# Interface mutants of a minibinder against a Streptomyces PTS EIIA type-2 domain-containing protein

Target, a PTS EIIA type-2 domain-containing protein from Streptomyces: MTSHPQTRPETITCLADYLPRQRIHPYARTETTDELLRTLTHGLHAEGTISDPDTFTQTLHTRLAHGPTGFHGIALLAAHSRTITTPAAAFARIPPNLTWPSADDHTIHDIFLLTVPYRLIDTGCIQAYAVLARHTAHPGFRRMLAASRTTDELYELFRLIR

Starting binder: VSEEEVEEVLEEVEEELEEAAKRQERIARKEPSGRIRRRKIRKVRRIYLKIRRILIDLAKFYSKETSDPEEFRKRMKFLLNHLVVTFLGGL

Folding the sequences together gives this model.
């Protein structure tokens, strides 16, 4: 007899567990990189995942200064900081007038932010980046992402990322 | 991209990753507390192994999406730098 469905392996999580609807911005109304980063970091602060949004915003600017974070129309921005209390993620679809540096010729439309507490940087948190990097490398996933336009559609897609 | 080209590029990025990890270990060895120093070195090694696995795994996906060896190399070098700056730098 097959065993009753086992408890889920503790190492399997989906992106939606880290990225609630409140941190999905399906149409960001920001005009500059700084405005976007502050929108994301203040949202994280309001939910208690970071202790100092201004310091973390500067950390993100410093990370961006070290090279492009985007490929295939998607940016994966991750950073670690002592101001981060809980691993978390955020997503923003940016307007066409906001230019985001890319390592290829593709215009960046979508940005994932991943936060990593400094004490956890050598643990499973890097795997969230790896999972995102793997899925965004697949053209079928990129097509589904582009077709997802509302917060709910994006959230449902993110439930499939594991 | 051919398996030989994948192996060539992986060897290059793995060498660069090892050099970056060794630089971080040298910085960690300057820590005067032996307990803190050993903890930092272990952290660098754990991150190194995780980045190495990510590079190997993603090379498989990128090689299928890319027919041009120079484009594949560019993508892998980008991924290496991104992971090193994000997760290994500033420890």
């Amino acid at each position: 007899m097959t065993s009753h469905p086992q408890t889920r392996p503790e190492t399997i999580t989906c992106l939606a567990d880290y990225l609630p609807r409140q941190r999905i911005h399906p149409y960001a109304r920001t005009e500059t990189t700084d405005e976007l980063l502050r929108t994301l970091t203040h949202g994280l602060h309001a939910e208690g995942t970071i202790s100092d949004p201004d310091t973390f915003t500067q950390t993100l600017h410093t990370r961006l200064a070290h090279g492009p974070t985007g490929f295939h129309g998607i940016a994966l921005l991750a950073a670690h900081s002592r101001t981060i209390t809980t691993p978390a993620a955020a997503f923003a679809r940016i307007p066409p007038n906001l230019t985001w540096p890319s390592a290829d010729d593709h215009t960046i439309h979508d940005i994932f932010l991943l936060t990593v507490p400094y004490r956890l940087i050598d643990t499973g948190c890097i795997q969230a980046y790896a999972v995102l990097a793997r899925h965004t490398a697949h053209p079928g996933f990129r097509r589904m992402l582009a077709a997802s336009r509302t917060t709910d559609e994006l959230y449902e897609l993110f439930r499939l990322i594991r | 991209v051919s398996e030989e080209e994948v192996e060539e590029v992986l060897e290059e990025v793995e060498e660069e990753l090892e050099e970056a990890a060794k630089r971080q270990e040298r910085i960690a060895r300057k820590e005067p507390s032996g307990r803190i120093r050993r903890r930092k070195i272990r952290k660098v090694r754990r991150i190194y192994l995780k980045i190495r696995r990510i590079l190997i795994d993603l090379a498989k996906f990128y090689s299928k999406e890319t027919s041009d060896p120079e484009e594949f190399r560019k993508r892998m070098k980008f991924l290496l730098n991104h992971l090193v700056v994000t997760f290994l730098g500033g420890l």

All structures and changes in binding described here were computed, and none was checked by measurement.

## The helical face around the target's Phe71, Ile126 and Tyr129

Mutant 1 had isoleucine in place of Phe78, in binder helix 3, with no predicted consequence for complex formation. The phenylalanine had rested against the target's loop residues Pro68, Thr69, Phe71 and Ala103. The smaller isoleucine kept only the last two, while binder Lys74 gained a hydrogen bond to the Ala103 backbone. Partial hydrophobic cover apparently sufficed. The starting design remained the reference, the best design so far and the basis for the next mutation.

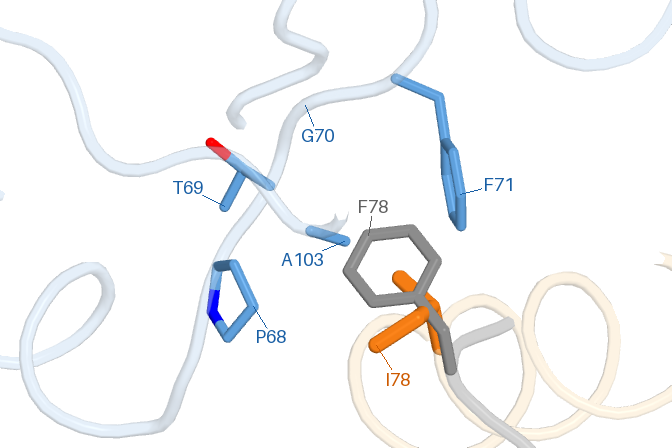
Isoleucine (orange) in place of binder Phe78 (gray), with target residues Pro68, Thr69, Gly70, Phe71 and Ala103 in blue. These views use one predicted model apiece and draw its polar contacts as dashes; the text counts only contacts that most of the models share.

When phenylalanine was put in place of Leu79 in binder helix 3, predicted affinity held. The leucine had packed against target Tyr129, whereas the ring in mutant 2 only grazed target Ala133. The extra bulk found no snug contact, and the reference stood.

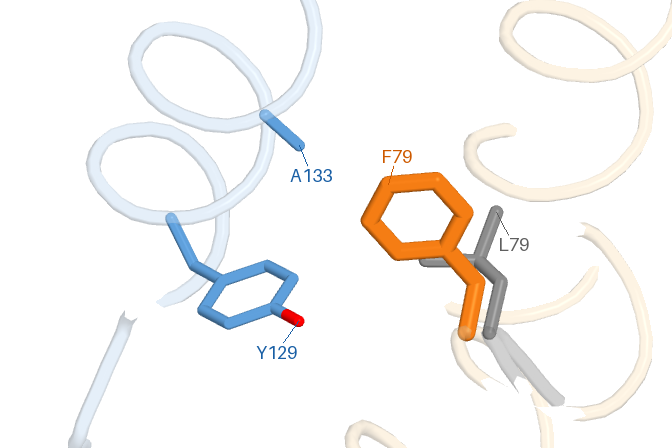
Phenylalanine in place of binder Leu79, beside target Tyr129 and Ala133.

With threonine in place of Lys50 in binder helix 2, the interface of mutant 3 was predicted to be neither stronger nor weaker. The shorter side chain still touched target Ile126 but no longer reached Asp122 or Thr123. Binder Lys43 meanwhile formed a salt bridge with that aspartate, which may have offset the loss. The mutation was not kept.

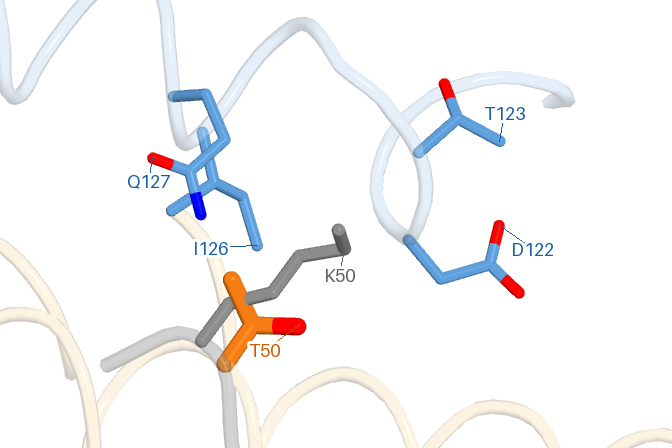
Threonine in place of binder Lys50, near target Asp122, Thr123, Ile126 and Gln127.

Phenylalanine in place of His82, in binder helix 3, made no appreciable difference to predicted complex formation in mutant 4. The histidine had hydrogen-bonded to the target's Arg63 and Leu76 backbone. Phenylalanine cannot make those bonds and instead lay against target Leu76, Ala78 and Tyr129. Among other shifts, binder Leu83 lost contact with that tyrosine. Nonpolar packing seemed to roughly repay the lost polar contacts, and the reference was unchanged.

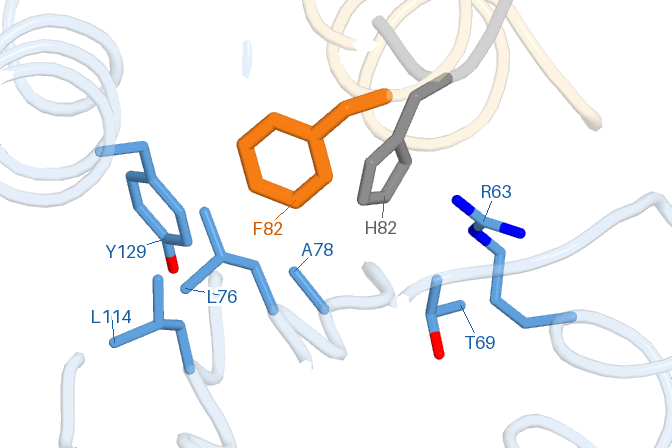
Phenylalanine in place of binder His82, among target Arg63, Leu76, Ala78 and Tyr129.

## The target's Asp122 loop and Ala78 strand

When tryptophan was put in place of Lys43 in binder helix 2, predicted affinity rose. The lysine had touched only target Asp122. The indole spread across target Tyr118, Ile121 and Asp122 and hydrogen-bonded to the aspartate. Elsewhere, binder Phe87 reached target Cys125, and binder Lys50 left target Thr123. Broader engagement of the loop probably explained the gain. Mutant 5 became the reference, carrying Trp43 forward.

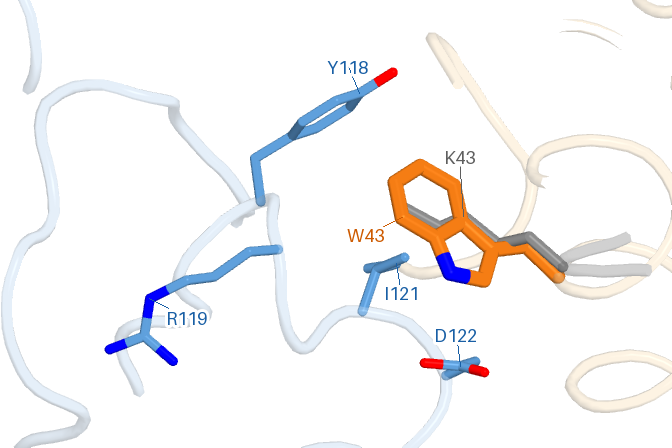
Tryptophan in place of binder Lys43, with target Tyr118, Arg119, Ile121 and Asp122.

With tryptophan in place of Thr86 in binder helix 3, the modelled interface of mutant 6 became weaker. The threonine had hydrogen-bonded to target Arg63 and sat against Ala78. Tryptophan touched much more of the target, including Leu60, Thr69, Leu77 and Ala79, but both this position and binder His82 lost their hydrogen bonds to Arg63. The large ring may have disturbed the arginine's polar surroundings more than a new bond from the binder's Val85 backbone could repair. Thr86 stayed.

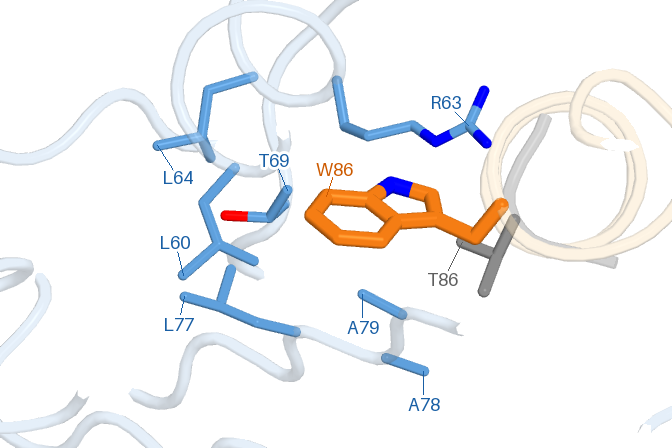
Tryptophan in place of binder Thr86, among target Leu60, Arg63, Thr69, Leu77, Ala78 and Ala79.

Mutant 7 again had threonine in place of binder Lys50, now alongside Trp43, and the predicted consequence for complex formation was a loss. Both side chains touched target Ile126, so the direct contact explained little. However, binder Arg46 lost its salt bridge to target Asp122, and Trp43 shifted its packing from that aspartate toward target Arg119 and Leu120. Unlike mutant 3, this binder had no Lys43 to supply another salt bridge, which may be why the same mutation fared differently. Lys50 was retained.

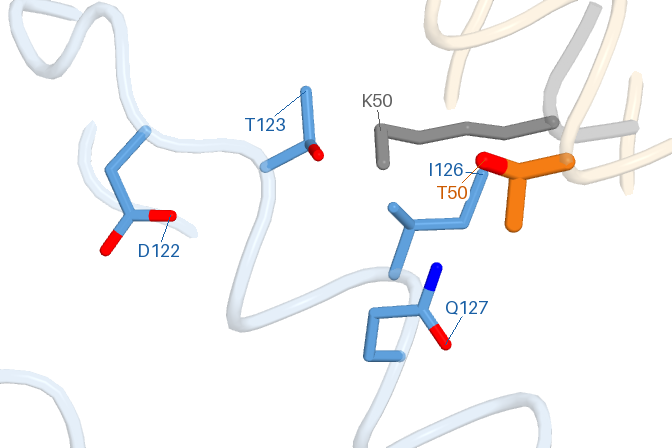
Threonine in place of binder Lys50, with target Asp122, Thr123, Ile126 and Gln127.

When arginine was put in place of binder Trp43 in mutant 8, computed affinity held. Arginine gave up target Tyr118 but kept Ile121, formed a salt bridge with Asp122 and hydrogen-bonded to the Arg119 backbone. Its long stem and charged tip apparently served this loop about as well as the indole. The reference kept Trp43.

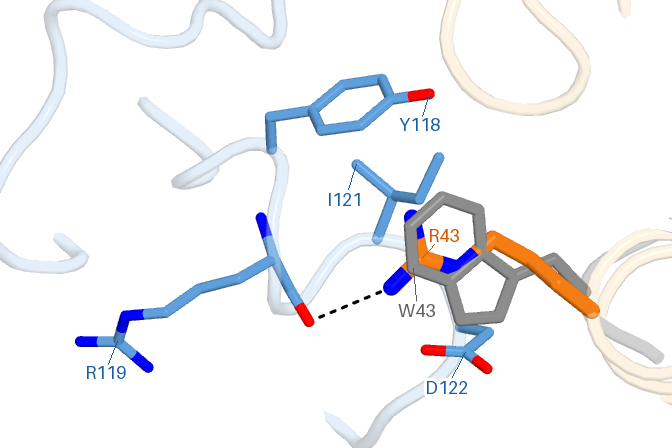
Arginine in place of binder Trp43, beside target Tyr118, Arg119, Ile121 and Asp122.

With leucine in place of Phe87 in binder helix 3, the predicted interface weakened. The ring had occupied a hydrophobic pocket lined by target Val116, Ile121, Cys125, Ile126 and Tyr129, and leucine reached only the isoleucines. The binder's tail also lost contacts, Gly89 its backbone hydrogen bond to target His80 and Leu91 its packing against target Ile121. Leucine was probably too small to fill the pocket, and mutant 9 was dropped.

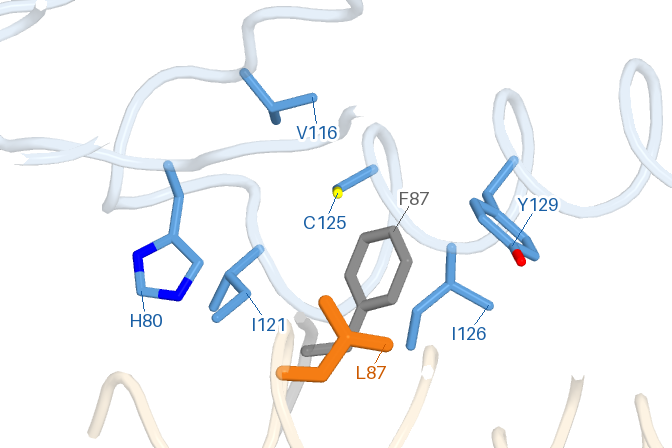
Leucine in place of binder Phe87, among target His80, Val116, Ile121, Cys125, Ile126 and Tyr129.

## The target's helix end, from Arg134 to Pro139

Tryptophan in place of Phe61, in binder helix 2, left predicted complex formation about the same in mutant 10. Either ring leaned on target Arg134. Aromatic faces pair well with arginine, but the larger one found no additional partner, and Phe61 stayed.

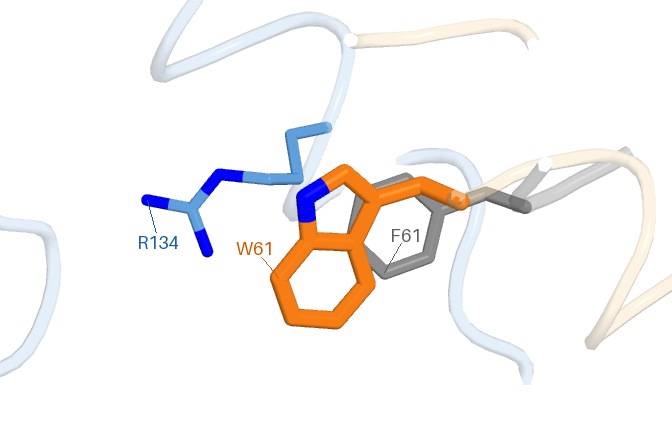
Tryptophan in place of binder Phe61, next to target Arg134.

When leucine was put in place of Glu65 in binder helix 2, predicted affinity rose. The glutamate had touched target Pro139 without forming a salt bridge. Leucine settled against target Ala137 and His138, and binder Leu83 gained contact with target Ile126. A nonpolar side chain plausibly suited this patch because it could pack without the cost of stripping water from a charge. Mutant 11 became the reference, with Trp43 and Leu65.

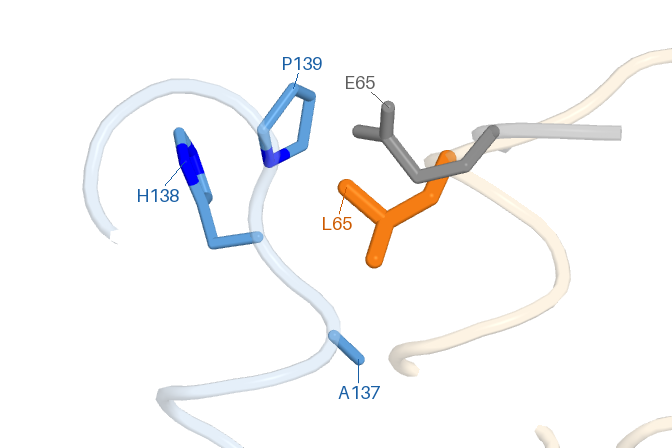
Leucine in place of binder Glu65, beside target Ala137, His138 and Pro139.

## Polar sites at the target's Asp122, Arg63 and His72

With leucine in place of binder Trp43, the modelled interface of mutant 12 became neither stronger nor weaker. Leucine lost target Tyr118 but still covered Ile121 and Asp122, and binder Lys50 picked up contact with the aspartate. An aromatic ring therefore seemed dispensable here, although Trp43 remained in the reference.

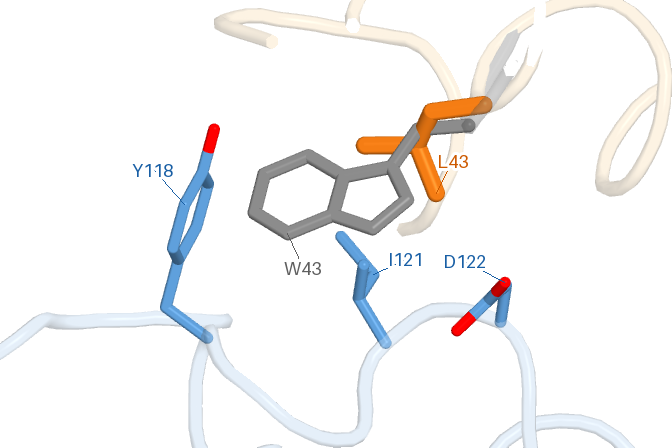
Leucine in place of binder Trp43, with target Tyr118, Ile121 and Asp122.

Mutant 13 had glutamate in place of binder Thr86, with no predicted consequence for complex formation. The hydrogen bond to target Arg63 became a salt bridge, contact with target Ala78 persisted, and the backbone bonded to target His80. Farther off, binder Tyr62 replaced Arg75 as a hydrogen-bond partner of target His72. Unlike tryptophan, glutamate preserved a polar link to the arginine, which may explain why it was tolerated. It was not carried forward.

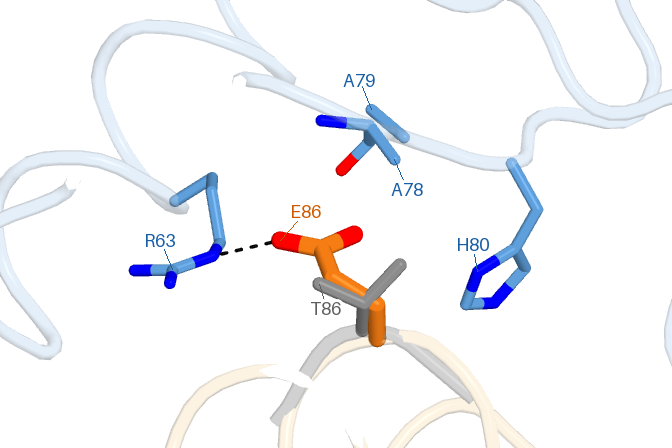
Glutamate in place of binder Thr86, near target Arg63, Ala78, Ala79 and His80.

When asparagine was put in place of Glu71 in binder helix 3, expected affinity held. The glutamate had hydrogen-bonded to target His72, which the shorter amide of mutant 14 scarcely reached. That bond appeared to contribute little, and the reference stood.

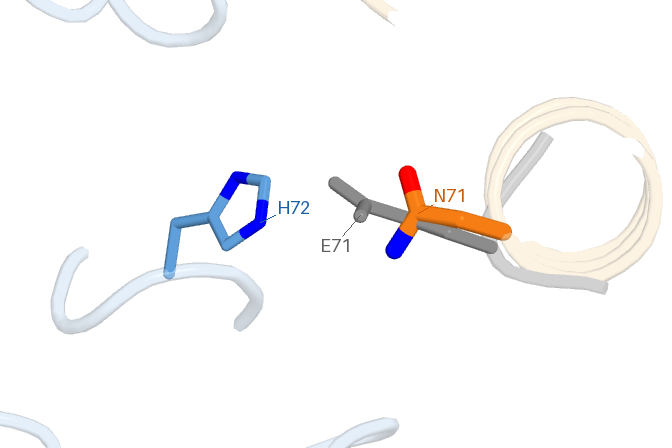
Asparagine in place of binder Glu71, next to target His72.

With asparagine in place of binder His82, the predicted interface became stronger. In the reference, the histidine had hydrogen-bonded to the target's Arg63, Tyr129 and Leu76 backbone while resting against Thr69 and Tyr129. Asparagine kept the Arg63 bond and exchanged the rest for a bond to the backbone of target Pro68. The compact amide, both donor and acceptor, may have fitted between arginine and loop with better geometry despite touching less. Mutant 15 became the reference, adding Asn82 to Trp43 and Leu65.

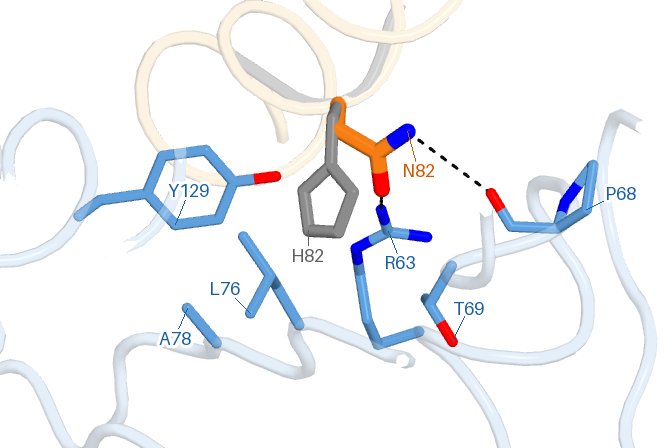
Asparagine in place of binder His82, among target Arg63, Pro68, Thr69, Leu76 and Tyr129.

Arginine in place of binder Trp43, repeated on this reference as mutant 16, again made no real difference to predicted complex formation. Packing against target Tyr118 and Ile121 gave way to hydrogen bonds with the Tyr118 and Arg119 backbones and a salt bridge with Asp122. Binder Phe87 also lost touch with target Val116. The exchange seemed about even, and Trp43 stayed.

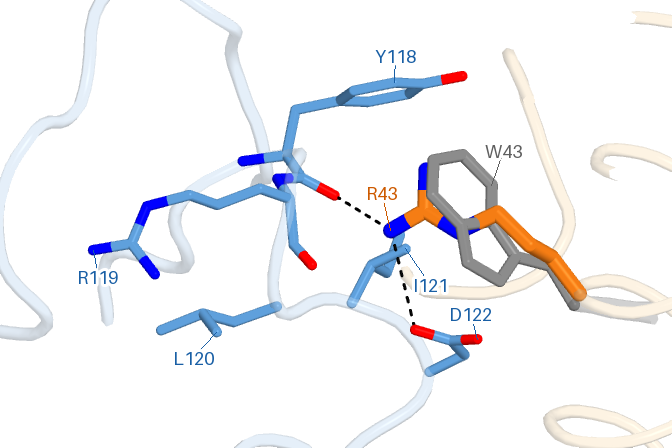
Arginine in place of binder Trp43, with target Tyr118, Arg119, Leu120, Ile121 and Asp122.

When aspartate was put in place of binder Asn82, predicted affinity fell. Though similar in size, the aspartate of mutant 17 lost the bond to the target's Pro68 backbone, instead forming a salt bridge with Arg63 and a hydrogen bond with Tyr129. Binder Trp43, Tyr62 and Phe87 also lost contacts with target Ile121, Ala133 and Cys125, respectively. A carboxylate cannot donate a hydrogen bond to a backbone carbonyl and is costly to bury, which may have outweighed the salt bridge. Asn82 was retained.

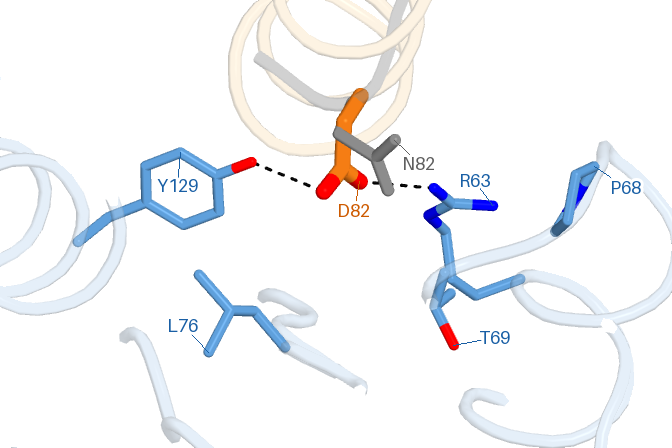
Aspartate in place of binder Asn82, among target Arg63, Pro68, Thr69, Leu76 and Tyr129.

## The whole interface

The best design overall was mutant 15, with tryptophan in place of Lys43, leucine in place of Glu65 and asparagine in place of His82. It was predicted to be far better than the start, and its interface was modelled with confidence.

Final binder: VSEEEVEEVLEEVEEELEEAAKRQERIARKEPSGRIRRRKIRWVRRIYLKIRRILIDLAKFYSKLTSDPEEFRKRMKFLLNNLVVTFLGGL

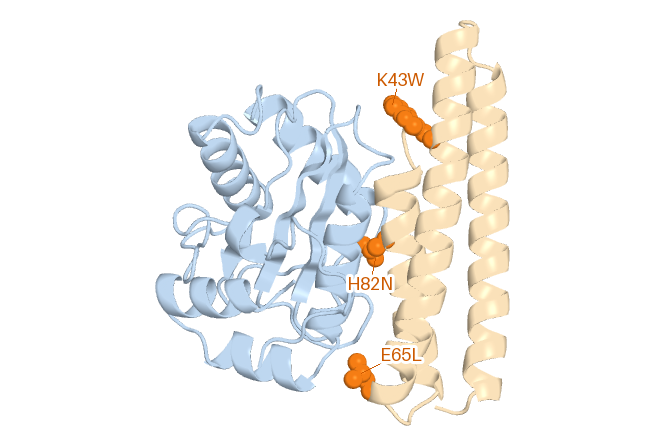
The final complex, with the target pale blue, the binder pale orange and the binder's changed side chains Trp43, Leu65 and Asn82 as orange spheres.

On binder helix 2, the predictions favored a residue at position 43 that engaged the target's loop beyond Asp122 alone. Tryptophan did so, with arginine and leucine about as good. They also favored leucine over glutamate at position 65, against target Ala137 and His138. Alongside Trp43, the long Lys50 was preferred to threonine, perhaps because it helped preserve the salt bridge from binder Arg46 to target Asp122.

On binder helix 3, they favored a large aromatic, Phe87, in the hydrophobic pocket by target Ile126 and Tyr129. Beside target Arg63, they favored a small neutral amide at binder position 82 and a polar partner, threonine or glutamate, at 86. Binder positions 61, 71, 78 and 79 each tolerated the one alternative tried. The changes to avoid, according to the predictions, were shrinking Phe87 to leucine, crowding position 86 with tryptophan, shortening Lys50 to threonine once Trp43 was present, and turning the Asn82 amide into an acid.